Scientist: The target is D-ribose pyranase 1: MKRGGIVNAQLAGALARLGHTDTLVVCDAGLPIPHGPEVVDLAFRLGIPGFGPVLEGILEELVVEEAVAAREVEGANPDCHALLASRLPELKLVPHWELKLRAADARLVVRTGEATPYSNVILRCGVPF

The starting minibinder is: QNYTAEEAEREILAIVEQLGFADLFVNERFRAAMDALYEEAGFDPYTDDAGVQLVLRARRRRQ

Where do they meet?

Colleague: Mostly along a target helix bearing Trp97 and Leu101, which the binder covers with hydrophobic side chains. The target's Glu98, Lys100 and Asp105 form salt bridges, and its Pro117 and Tyr118 meet a binder loop. Every structure and binding effect here comes from computation rather than experiment.

Scientist: Would the binder's F30L/R31K variant bind less well than the starting design?

Colleague: Yes, far less well, by prediction. In binder helix 3, Phe30 rests against target Trp97 and Leu101, while Arg31 pairs with target Glu98. The variant has no reliable placement, so neither substitution can be singled out.

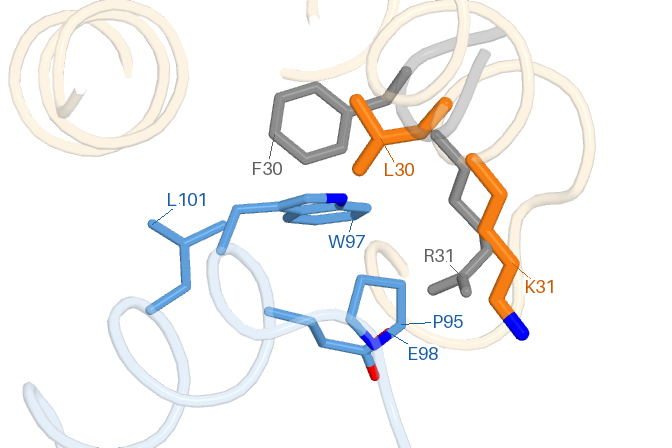
F30L/R31K is shown with old side chains gray, new ones orange, and target Pro95, Trp97, Glu98 and Leu101 blue. In every panel, a dashed line is a polar contact in that particular model; the description keeps to bonds found in a majority of the models.

Scientist: What is your best estimate for Y38V/V55M: does it strengthen, weaken or preserve binding?

Colleague: It greatly weakens it, by this estimate. Binder Tyr38 lies against target Trp97, and Val55, in binder helix 4, against target Leu101. Shrinking one and lengthening the other may spoil the fit, though the new arrangement is uncertain.

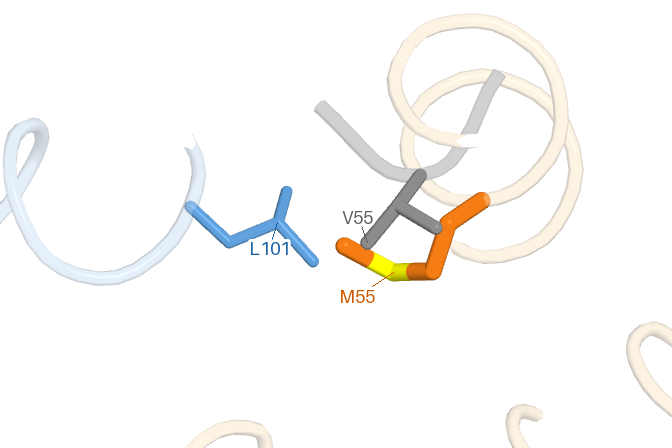
V55M is shown beside target Leu101.

Scientist: Should I expect F30L/P45I to leave binding intact, or change it?

Colleague: Expect a large change for the worse. The binder again loses its Phe30 ring, along with loop residue Pro45, whose backbone hydrogen-bonds to target Lys100. No dependable structure shows what replaces those contacts.

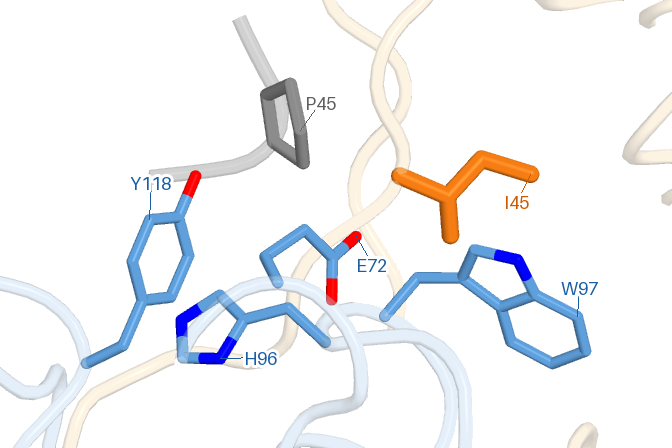
P45I is overlaid on the earlier design's pose, with target Glu72, His96, Trp97 and Tyr118.

Scientist: Does F25V/P45G bind more tightly than the starting design?

Colleague: No, less tightly, as modelled. Phe25, in binder helix 2, spans target Glu98, Leu101 and Arg102, whereas valine only grazes Glu98. Binder Gly45 merely brushes the target, and the backbone bonds from binder positions 45 and 48 to target Lys100 disappear. New packing by binder Phe21 and Arg31 apparently cannot compensate.

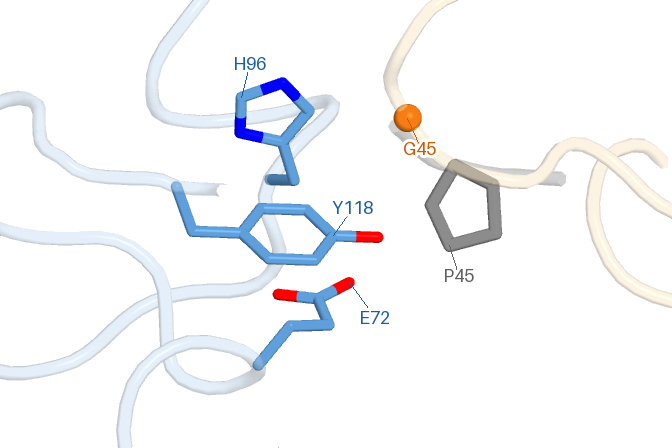
P45G is shown near target Glu72, His96 and Tyr118.

Scientist: Would D44R/Y46V bind less well?

Colleague: Yes, predicted binding falls sharply. In the binder loop, Asp44 skims target Tyr118, while Tyr46 lies against target Pro117 and Tyr118, making a backbone hydrogen bond to the latter. The charge reversal or the branched valine might disturb this loop, but the variant's position is unresolved.

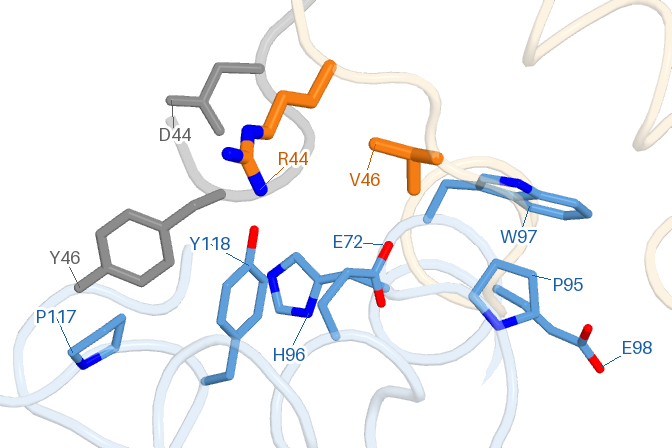
D44R/Y46V is overlaid on the earlier design's pose, with target residues including Pro117 and Tyr118.

Scientist: Would you estimate that Y3W/E6A strengthens, weakens or preserves binding?

Colleague: It strengthens it, by this estimate, and becomes the incumbent, the design that substitutions now build on. Neither position, in the binder's opening loop and helix 1, steadily touches the target before or after. Binder Phe30 and Asp49 even lose packing against target Leu101 and Pro32, respectively. The contacts don't explain the gain.

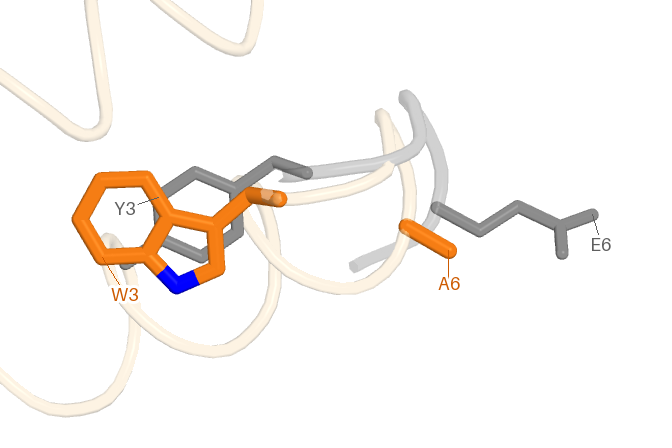
Y3W/E6A is shown with no target residue close enough to draw.

Scientist: Should I expect P45N/Y46M to change binding?

Colleague: Yes, for the worse, by prediction. The incumbent's Pro45 leans on target Glu72. Asparagine hydrogen-bonds to that residue and adds backbone bonds to target His96 and Lys100. Binder Met46 keeps the packing against target Pro117 and Tyr118 but loses the backbone bond to Tyr118. Extra hydrogen bonds may not repay the cost of displacing water.

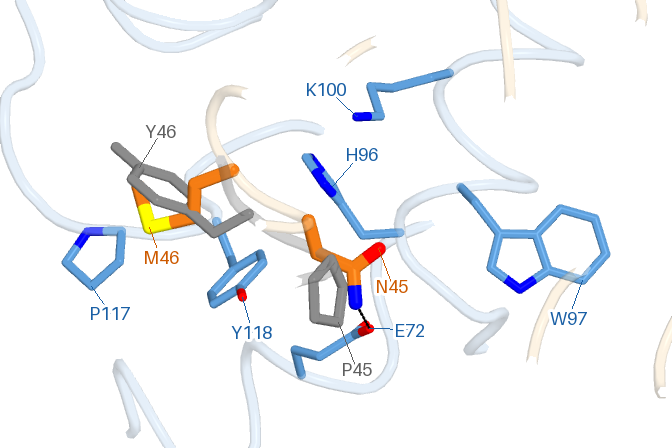
P45N/Y46M is shown with target Glu72, His96, Trp97, Lys100, Pro117 and Tyr118.

Scientist: Does F25Y/L56F bind more tightly than the incumbent?

Colleague: No, computed binding is far weaker. Binder Tyr25 keeps target Glu98 and Arg102 but loses Leu101. In binder helix 4, Phe56 retains leucine's contact with target Leu101 and also reaches Pro34 and Ala104, yet binder Arg59 loses its salt bridge to target Asp105. The added bulk may shift the helices.

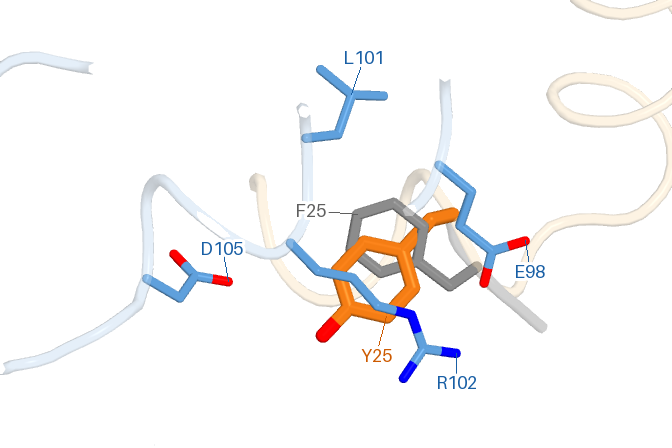
F25Y is shown with target Glu98, Leu101, Arg102 and Asp105.

Scientist: Would F25L/Y46F bind less well than the incumbent?

Colleague: Yes, much less well, as modelled. Binder Phe46 preserves tyrosine's packing and backbone bond, but binder Leu25 hardly reaches target Glu98, Leu101 and Arg102. That points toward position 25, although this trial doesn't isolate it.

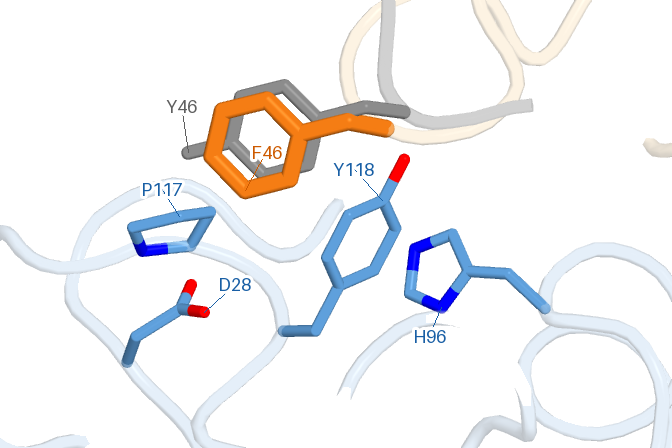
Y46F is shown with target Asp28, His96, Pro117 and Tyr118.

Scientist: What is your estimate for F21I/D35E: stronger, weaker or unchanged?

Colleague: Much weaker, by this estimate. In binder helix 3, Glu35 keeps aspartate's hydrogen bond to target Trp97 and adds a salt bridge to target Arg71. But where Phe21, in binder helix 2, covers target Leu101 and Asp105, isoleucine only grazes Asp105. Lost packing plausibly outweighs the new charge pair.

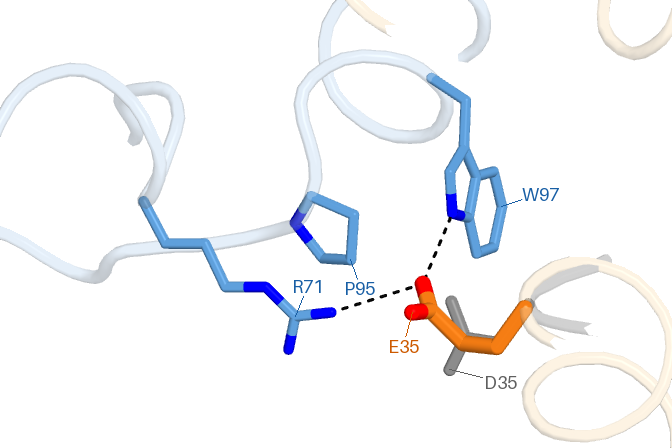
D35E is shown with target Arg71, Pro95 and Trp97.

Scientist: Should P45Y/V52Q leave binding intact, or change it?

Colleague: It is predicted to change it, much for the worse. Binder Pro45 touches target Glu72, while Val52, in binder helix 4, nestles among target Trp97, Lys100 and Leu101. Burying a polar glutamine there could be costly, but there is no trustworthy pose to confirm that.

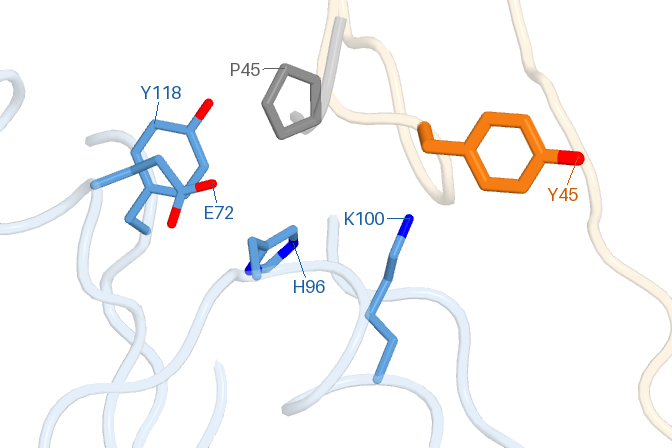
P45Y is shown with target Glu72, His96, Lys100 and Tyr118.

Scientist: Does F21Y/L56I bind more tightly?

Colleague: No, far less tightly, by prediction. Binder Tyr21 keeps phenylalanine's packing and adds a hydrogen bond to the backbone of target Leu101. However, binder Ile56 nearly loses touch with that leucine, and binder Arg59 again parts from target Asp105. Even a leucine isomer may fit differently here.

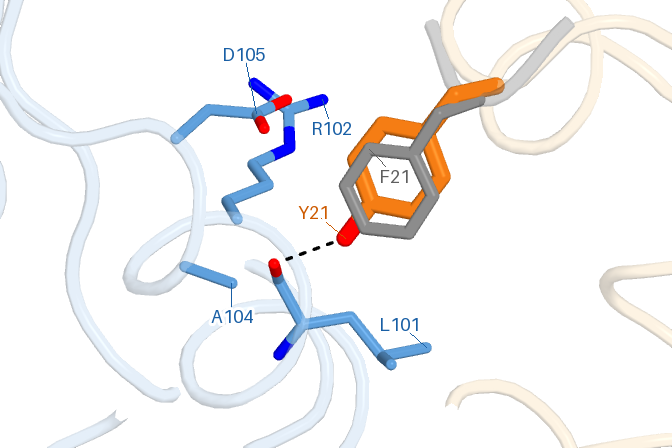
F21Y is shown with target Leu101, Arg102, Ala104 and Asp105.

Scientist: Would R31A/Y46Q bind less well than the incumbent?

Colleague: No, it is predicted to bind better, and becomes the incumbent. Binder position 31 trades its salt bridge with target Glu98 for packing against Trp97. Binder Gln46 keeps tyrosine's contacts, including the backbone bond to target Tyr118, and binder Phe30 regains target Leu101. Closer hydrophobic packing may help, though neither substitution earns the credit alone.

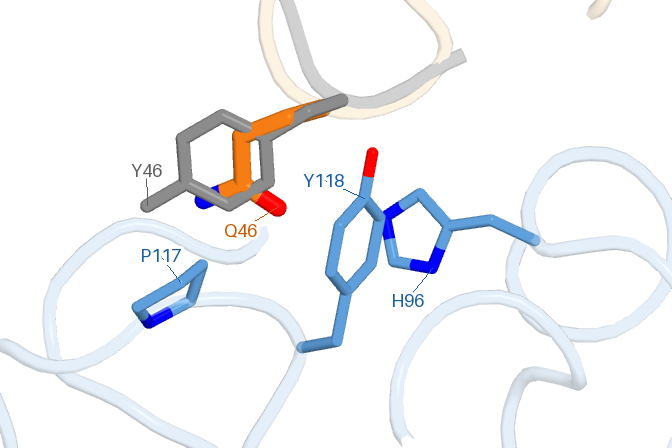
Y46Q is shown with target His96, Pro117 and Tyr118.

Scientist: Could you estimate whether F25Y/R59N strengthens, weakens or preserves binding?

Colleague: It weakens it severely, by this estimate. Binder Tyr25 again misses target Leu101. In binder helix 4, the short, neutral Asn59 gives up arginine's salt bridge to target Asp105. Binder Asp48 also loses its backbone bond to target Lys100.

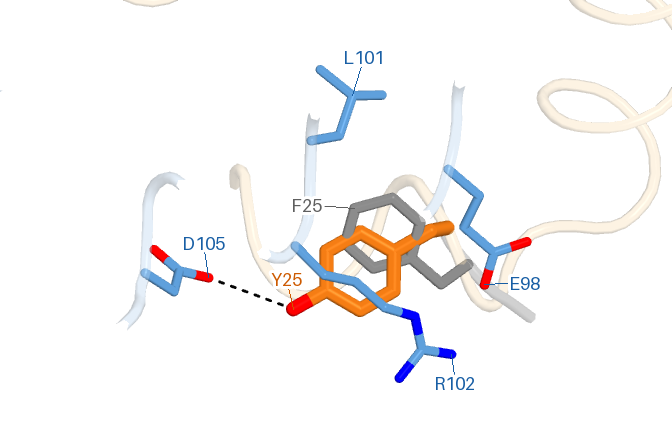
F25Y is shown beside target Glu98, Leu101, Arg102 and Asp105.

Scientist: Should I expect P45T/V55Y to leave binding intact?

Colleague: No, expect it to be far worse. The incumbent's Pro45 only brushes the target, while its Val55 sits against target Leu101. Tyrosine may be too large there, but the variant cannot be placed with confidence.

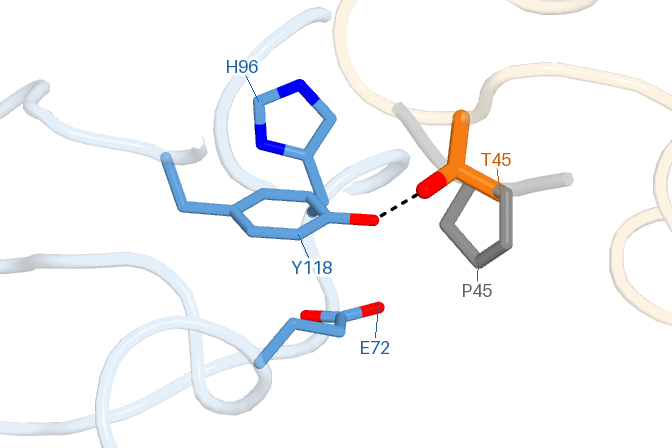
P45T is shown with target Glu72, His96 and Tyr118.

Scientist: Does G51P/R62K bind more tightly than the incumbent?

Colleague: Yes, more tightly, as computed, so both substitutions stay. Both lie in binder helix 4, without steady target contact before or after. Proline might stiffen the start of that helix, but the contacts offer no explanation.

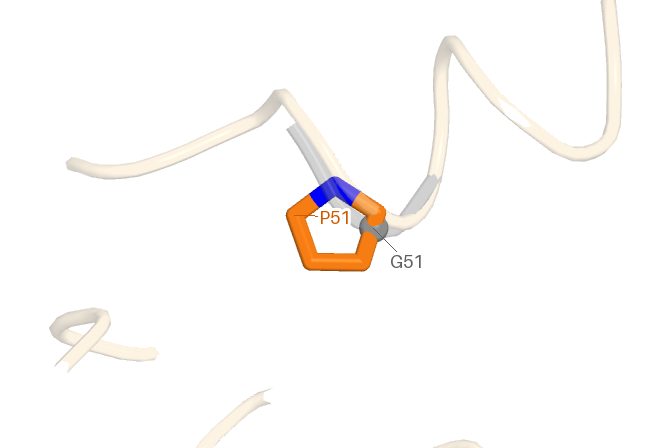
G51P is shown with no target residue near enough to draw.

Scientist: Which design is best overall?

Colleague: The one carrying Y3W/E6A/R31A/Y46Q/G51P/R62K, with a confidently modelled interface and far better predicted binding than the start: QNWTAAEAEREILAIVEQLGFADLFVNERFAAAMDALYEEAGFDPQTDDAPVQLVLRARRRKQ

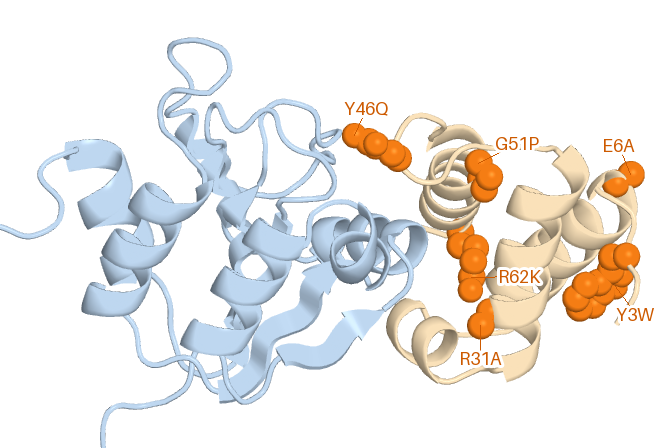
The final complex shows the target in pale blue, the binder in pale orange, and side chains that differ from the start as orange spheres.

Scientist: So what does this target want from a binder?

Colleague: The predictions favor a close hydrophobic fit around target Trp97 and Leu101. On the binder, that means aromatic Phe21, Phe25, Phe30 and Tyr38, small Ala31, and nonpolar Met34, Val52, Val55 and Leu56. Around that patch, they favor binder Asp35 hydrogen-bonding to target Trp97, and binder Asp49 and Arg59 pairing with target Lys100 and Asp105, respectively. Binder position 46 needs no ring, since glutamine keeps the backbone bond to target Tyr118.

They disfavor replacing the binder's phenylalanines, even with tyrosine, putting larger or polar residues at its interface valines, replacing its Pro45, or losing its Arg59 salt bridge. Because the substitutions come in pairs, these preferences are inferences, but added polar bonds never rescue a variant that gives up packing against target Leu101.